# Editing a minibinder against an archaeal PqqD family protein

The target was a PqqD family protein from Archaea.

Target sequence: MGVPMKFKTPVSKKLEMLIPKRLDVKWEKENGVVVVTFKKNFNRFEKFLHKILKGPENIRLRMDKQGTDIWELCDGKHSVKDICEAMNAKYREEMEPVPEKVSGFLQILLQRQLIRLERKNEKEN

Starting binder sequence: DEIEEEVESLIEELAALGVNESSLEFFKILLSSDDDEDVEEVIKFIKRIIKSMMGFAQKYSIE

Structure prediction before any mutation:
């Protein structure tokens, strides 16, 4: 029963395997939200995407409350599934559909090289 | 087969969007499935992730 979110079994198993972890980037909290500051020099791929993402000079990524909570959970100890469960418990219908929104935000963080992915299956029997 | 074509088309779409290797790894792990019917559900999920990702890209592109 749990939280009534659209966690289809095959998706849930895959999200359990993915563990996002913040890279060593400069960030701080301002008025309850996270602000990440990083250098303008995007990789060559991101320069090509510049038309879509708009290429500012110095990048300050100011998150909202939901993004702040996701960012703080990207500590290498929570899988994407764990993050989705935490966000659903806190925000309920306000953040539906939770798995898609969490994953979509994580994609922005991956593309900006602010987090990396670790795999849960590193050991075990 | 039709599912394999859809997966290949999706991967090509992601590559055309210019996502980096970490982003592609995320999607490839989702697409690695034991069952063909599970893959169809994952594809639908990924399409919704792409929509969400594009919305966040617009939201955070100004800063």
């Amino acid at each position: 029963m749990g939280v009534p979110m659209k966690f289809k079994t095959p998706v849930s198993k895959k999200l359990e395997m993915l563990i996002p972890k913040r890279l060593d980037v400069k960030w701080e909290k301002e008025n309850g939200v996270v602000v990440v500051t990083f250098k303008k020099n995007f990789n060559r791929f991101e320069k090509f995407l510049h038309k879509i993402l708009k290429g500012p000079e110095n990048i300050r990524l100011r998150m909202d409350k939901q993004g702040t909570d996701i960012w703080e959970l990207c500590d290498g100890k929570h899988s994407v599934k764990d993050i989705c469960e935490a966000m659903n418990a806190k925000y309920r219908e306000e953040m539906e559909p939770v798995p898609e929104k969490v994953s979509g935000f994580l994609q922005i963080l991956l593309q900006r090289q602010l987090i990396r992915l670790e795999r849960k299956n590193e050991k075990e029997n | 087969d039709e599912i394999e074509e859809e997966v290949e088309s999706l991967i090509e779409e992601l590559a055309a969007l210019g996502v980096n290797e970490s982003s592609l790894e995320f999607f490839k792990i989702l697409l690695s499935s034991d069952d063909d019917e599970d893959v169809e559900e994952v594809i639908k999920f990924i399409k919704r992730i792409i929509k969400s990702m594009m919305g966040f890209a617009q939201k955070y592109s100004i800063e």

All structures and effects on binding described here came from computer prediction, not from laboratory measurement.

## The third helix and the loop before it

The first candidate carried the binder edits S32→E, I49→V and S52→F, and it scored above the starting design. In the loop, E32 kept a backbone hydrogen bond to target K14 and traded serine's other bond to that lysine for a salt bridge with target R119. On the third helix, V49 touched target E100 as well as S103. F52 gave up a hydrogen bond to the backbone of target E100 but lay against P97, E100 and K101, whose nonpolar carbons can support an aromatic ring. The edits could not be credited separately, and all three were carried forward.

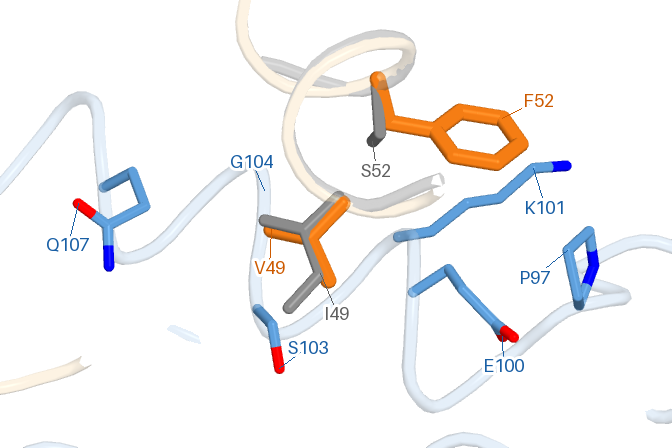
I49→V and S52→F near target P97, E100, K101 and S103, with old side chains in gray, new ones in orange and target residues in blue. In every panel, a dashed line is a polar contact in that particular model; the text follows the consensus of the predictions, so the two can differ.

With S23→A, D38→E and K47→R, the next candidate scored about level with the best design so far and was not kept. Binder A23, on the second helix, lacked serine's hydroxyl but hydrogen-bonded to target Q107 through its backbone. E38 rested on target P10 as aspartate had, and binder position 47 had no lasting contact either way.

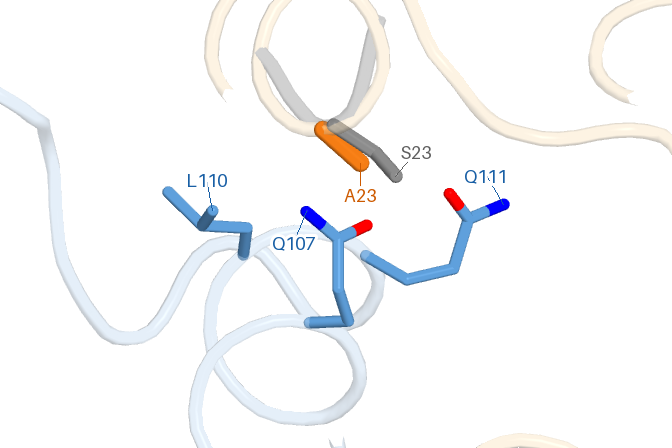
S23→A beside target Q107, L110 and Q111.

Predicted binding was weaker after E32→S, V42→T and K59→Y. Binder T42 settled against target V11, while Y59 met target D64, Q66 and F105 and formed a backbone hydrogen bond with D64. However, the salt bridges from binder E32 to target R119 and from binder K59 to target D64 both vanished, and binder F56 lost contact with target K101 and G104. The new contacts apparently did not make up for these losses.

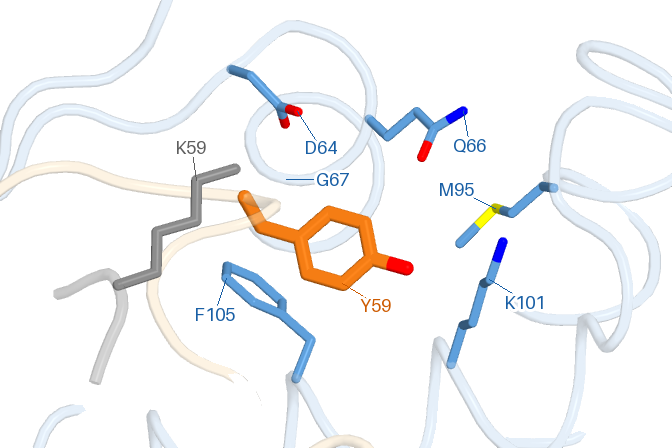
K59→Y near target D64, Q66 and F105, with the old binder laid onto the new pose.

## The aromatic contacts

F26→Y, E32→Q and Y60→D together brought a large predicted loss. The binder could not be placed reliably, so only the old contacts offered clues. F26, on its second helix, had sat among target L18, S103, Q107, L110 and L117, a leucine-rich site where an added hydroxyl might be costly to bury. Y60 had covered target L61, M63 and F105, a poor setting for a small, charged aspartate. Glutamine at binder position 32 also lacked the charge to pair with target R119.

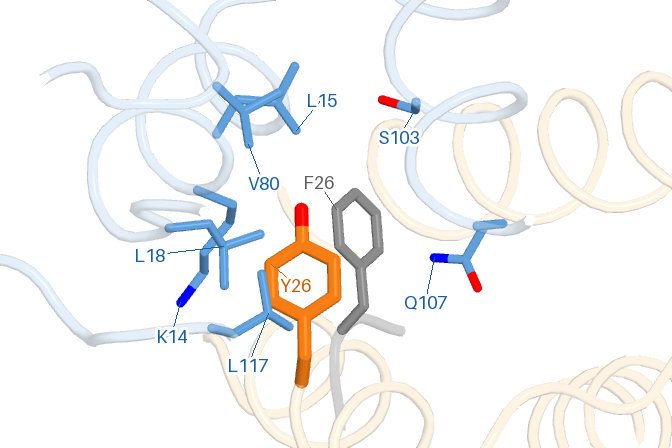
F26→Y near target L18, S103, Q107 and L117, with the variant laid onto the earlier design's pose.

The candidate with E32→K, F45→L and V49→F scored far below the best design so far, and its position on the target was also uncertain. Binder K32 would have brought a positive charge toward target R119. L45 offered less surface than the ring that had spanned target V11, L15, P99 and E100, while F49 may have crowded target E100 and S103. Any of these could have contributed.

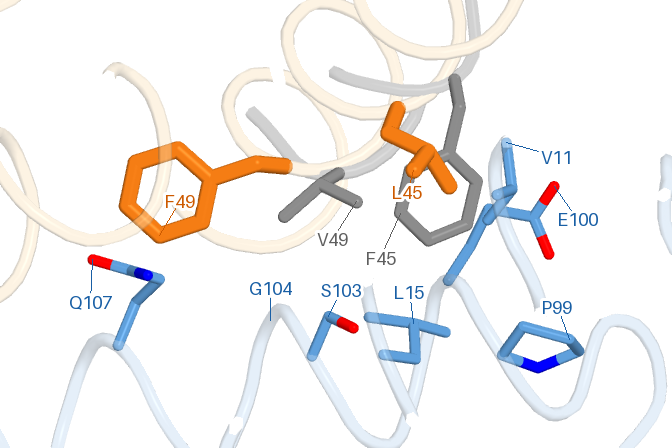
F45→L and V49→F near target V11, L15, P99, E100 and S103, with the variant laid onto the earlier design's pose.

S22→D, F45→R and F52→L were predicted to destabilize the complex greatly. Binder R45 touched target P10 and E100 but lost phenylalanine's nonpolar partners V11, L15 and P99. L52 no longer reached target P97, and D22, on the second helix, only grazed target L110. The whole binder shifted, and its E32 lost hold of target K14 and R119. An arginine near a glutamate can look attractive, but the surface here probably suited a hydrophobic ring better.

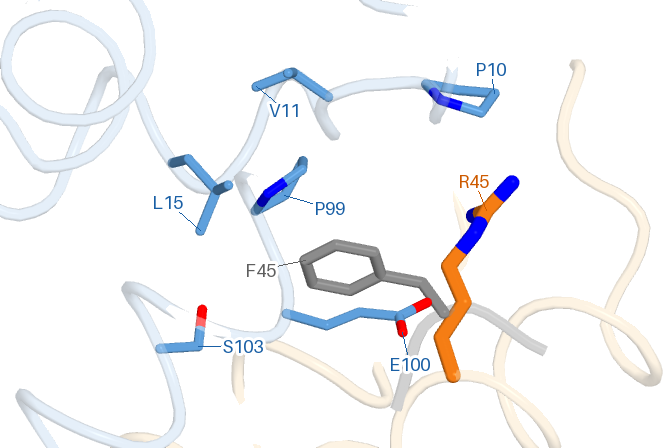
F45→R near target P10, V11, L15, P99 and E100.

A candidate combining F26→L, F27→L and A57→L was expected to be a weaker binder. L26 retained target S103, Q107 and L117 but not L18 or L110, suggesting that leucine filled the site less completely. L27 stayed against target Q107, and both new leucines made backbone hydrogen bonds to it. On the third helix, L57 gained contact with target I108. Meanwhile, binder N20 lost its hydrogen bonds to target L110 and Q111.

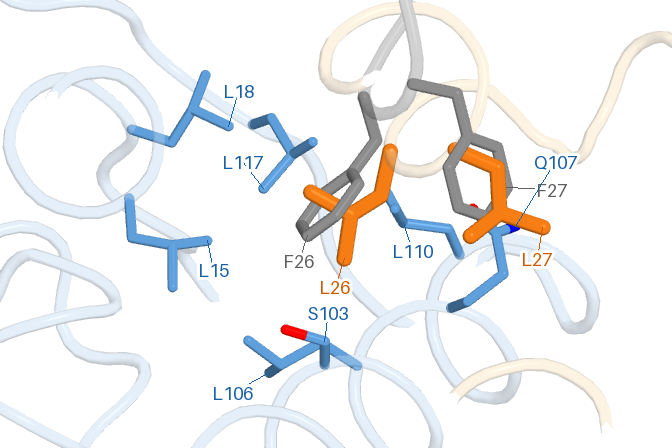
F26→L and F27→L among target L18, S103, Q107, L110 and L117.

## Around the target's P10 and Q107

E41→I and V42→T, early in the binder's third helix, produced a predicted gain. E41 had formed a salt bridge with target K8, whereas I41 leaned on the nonpolar ring of target P10. Exposed salt bridges compete with water, so covering the proline may have been worth more. Binder T42, like the valine before it, scarcely reached target V11. That made isoleucine the more plausible contributor, though it was not tested alone. Both edits joined the best design so far.

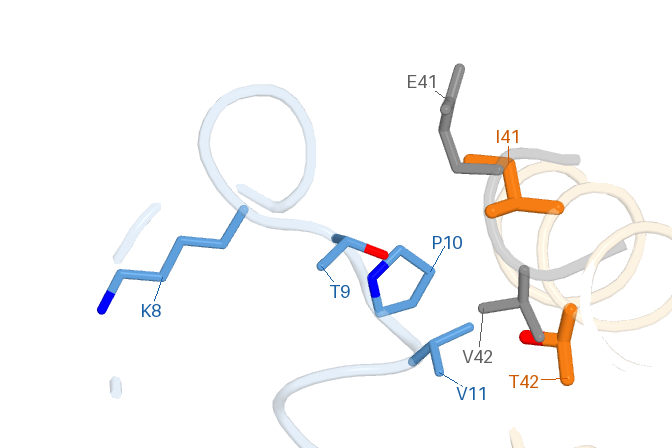
E41→I and V42→T beside target K8, P10 and V11.

Predicted binding was much weaker with A16→P, F27→V and M53→I. Binder V27 almost lost contact with target Q107, while I53 kept that partner and added target G104. Binder N20 lost its hydrogen bonds to target L110 and Q111. Position 16 had no stable contact with the target, but it lay in the binder's first helix, which a proline could have distorted.

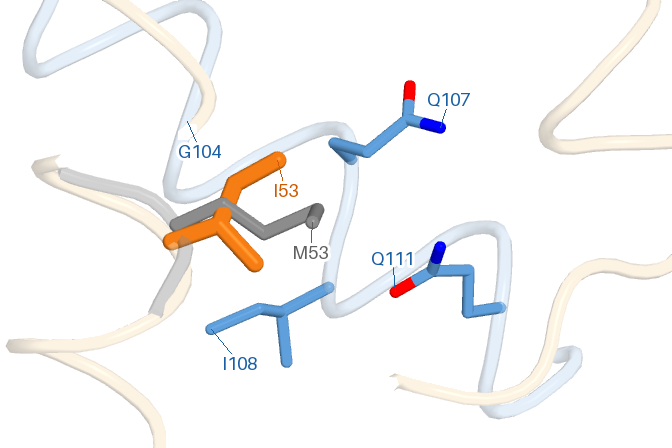
M53→I near target G104, Q107 and I108.

The pair S23→A and A57→L scored below the best design so far. Binder S23 had hydrogen-bonded to target Q107 and Q111, and alanine made only a backbone bond to Q107. L57 pressed against target I108, but binder Y60 lost contact with target M63 and D64. Because A23 had been tolerated earlier, the leucine's bulk was a reasonable suspect, although that earlier comparison used a different background.

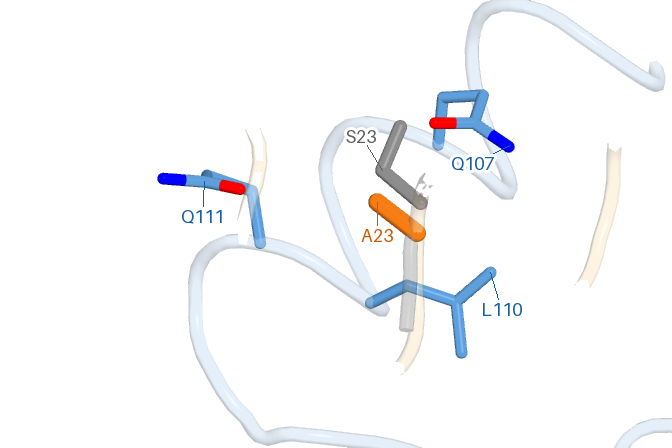
S23→A next to target Q107, L110 and Q111.

S22→Q with D38→E left predicted binding essentially unchanged, and neither edit was adopted. Binder Q22 stayed on target L110 and added a hydrogen bond to the backbone of target L117, while E38 still touched target P10. The new bond may have done little more than replace one with water.

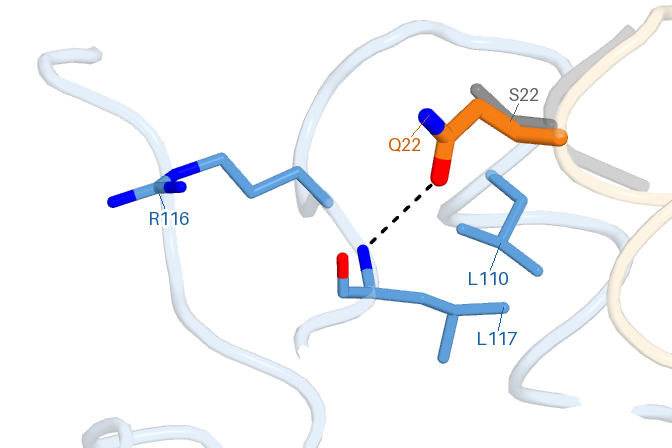
S22→Q near target L110, R116 and L117.

## Along the third helix to the binder's tail

L17→F, K59→R and Y60→F were predicted to destabilize the complex. Binder position 17 stayed clear of the target, and R59 preserved the salt bridge with target D64. F60 kept target M63 and F105 and added L61 and I108, but it lacked tyrosine's hydrogen bond to the D64 backbone. That bond might have mattered, or F17 might have disturbed the binder's first helix. The contacts did not settle the cause.

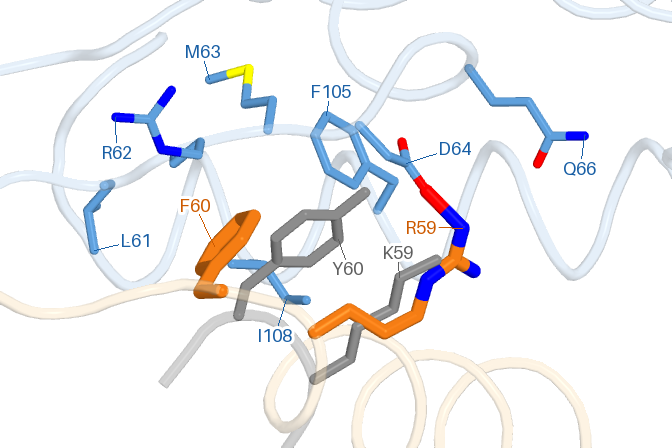
K59→R and Y60→F near target L61, M63, D64, F105 and I108.

A large predicted loss followed A16→D, V49→N and A57→V. Binder N49 kept target S103 and hydrogen-bonded to the backbone of G104, but lost valine's contact with E100. V57 hardly reached target I108, and D16 had no persistent partner on the target. Placing a polar amide in a packed interface may have been costly, and all three new residues are poorer helix formers than alanine.

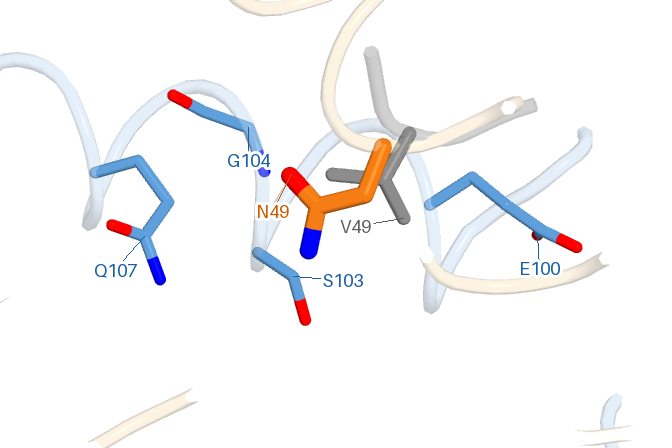
V49→N among target E100, S103, G104 and Q107.

With V19→E and E63→A, the design was expected to bind more weakly. In the loop before the binder's second helix, E19 gained a hydrogen bond and closer contact with target Q111. Its neighbor N20 lost its own contacts with that glutamine, and binder S22 came away from target L110. Binder position 63 had no regular contact before or after. The glutamate may have displaced a better arrangement.

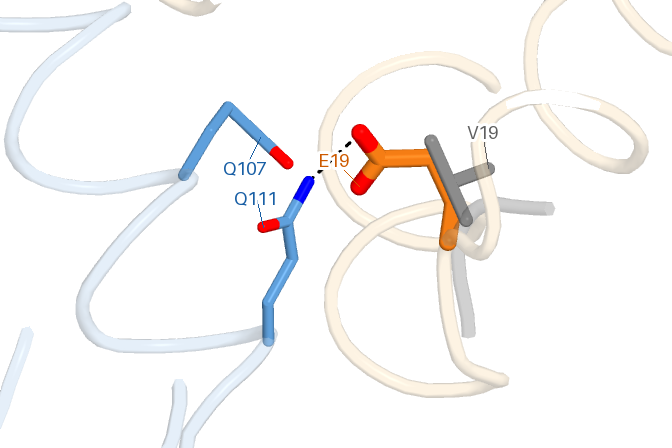
V19→E beside target Q107 and Q111.

The candidate bearing F56→L and A57→P scored far below the best design so far. No dependable bound structure emerged. Binder F56 had lain across target K101, G104, F105 and I108, where glycine's missing side chain left room for a ring that leucine might not fill. Proline, which has no backbone NH, could also have kinked the third helix just ahead of binder K59 and Y60.

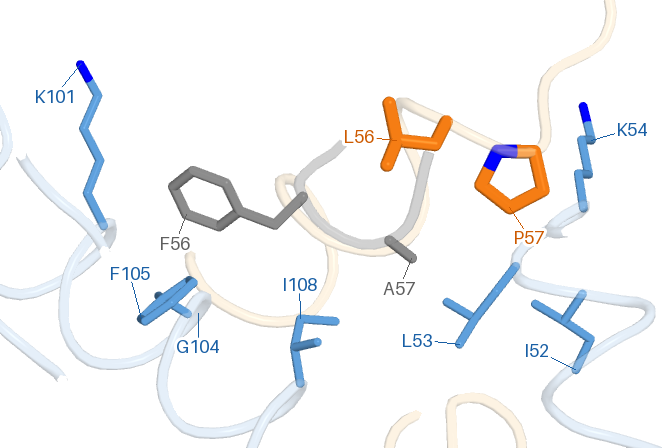
F56→L and A57→P near target K101, G104, F105 and I108, with the variant laid onto the earlier design's pose.

D38→E and E63→Q gave neither a clear predicted gain nor a loss, and were not retained. Binder E38 again rested on target P10, and the terminal Q63 found no steady partner. Hydrogen bonds from binder S23 to target Q111 and from binder Y60 to target D64 disappeared, which cautioned against treating either as decisive.

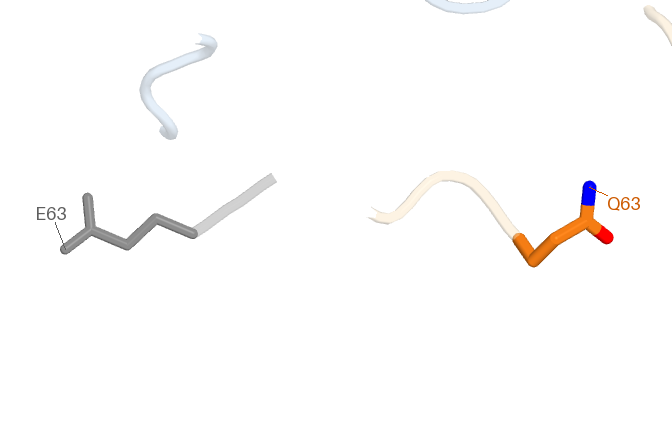
E63→Q, with the old binder laid onto the new pose and no target residue close enough to be drawn.

F45→E together with Y60→R made predicted binding far weaker. Binder E45 touched target V11 but lost P99 and put a negative charge close to target E100. R60 contacted target L61 and hydrogen-bonded to the R62 backbone, but left M63 and F105 and approached the positive R112. The salt bridge from binder K59 to target D64 also broke. Both edits replaced aromatic packing with probable charge repulsion.

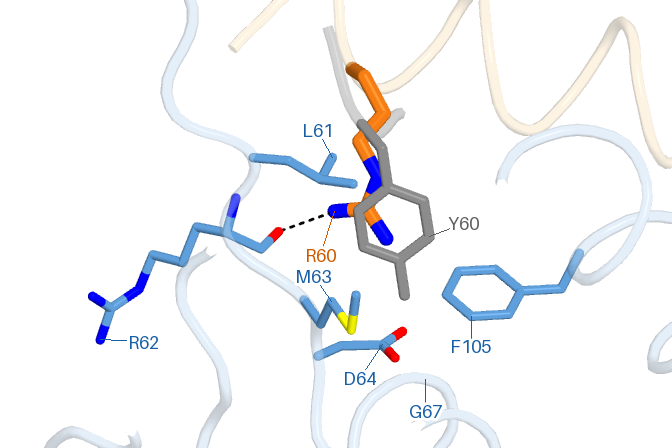
Y60→R near target L61, R62, M63, D64 and F105.

## What this target wants from a binder

The best design overall carried S32→E, E41→I, V42→T, I49→V and S52→F. It scored above the starting design, and its interface was predicted with confidence.

Final binder sequence: DEIEEEVESLIEELAALGVNESSLEFFKILLESDDDEDVEITIKFIKRVIKFMMGFAQKYSIE

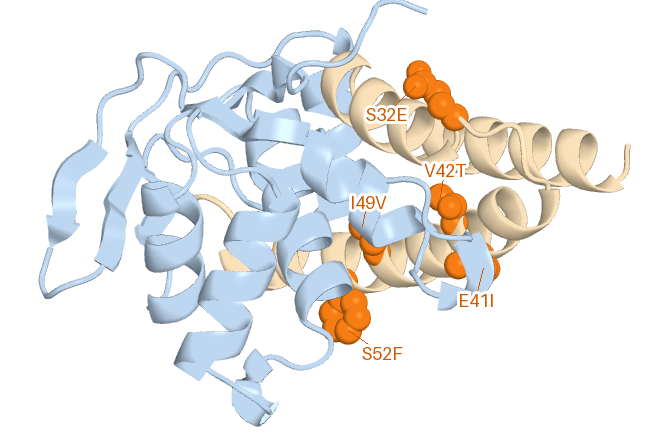
The final complex, with the target in pale blue, the binder in pale orange and the side chains that differ from the start as orange spheres.

The predictions favored a chain of aromatic contacts. Binder F26 sat among target L18, L110 and L117, F45 on target V11 and P99, F52 on target P97 through K101, F56 on target G104, F105 and I108, and Y60 on target M63 and F105. Every candidate that replaced one of these rings scored lower, although other edits always came along. Aliphatic side chains completed the surface, with binder I41 on target P10 and a compact V49 against target E100 and S103.

Around that packing, the favored design paired binder E32 with target R119, R48 with target E100, and K59 with target D64. Its small polar residues N20 and S23 supplied hydrogen bonds to the target helix bearing Q107, L110 and Q111. Conservative changes at binder positions 38, 47 and 63 made little predicted difference, as did glutamine at 22 and, in one setting, alanine at 23.

The predictions argued against charges at binder positions 45 and 60, a bulky or polar residue at 49, replacing the alanine at 57, and proline within the helices. They also gave no reason to trade established packing or a neighbor's contacts for an extra hydrogen bond.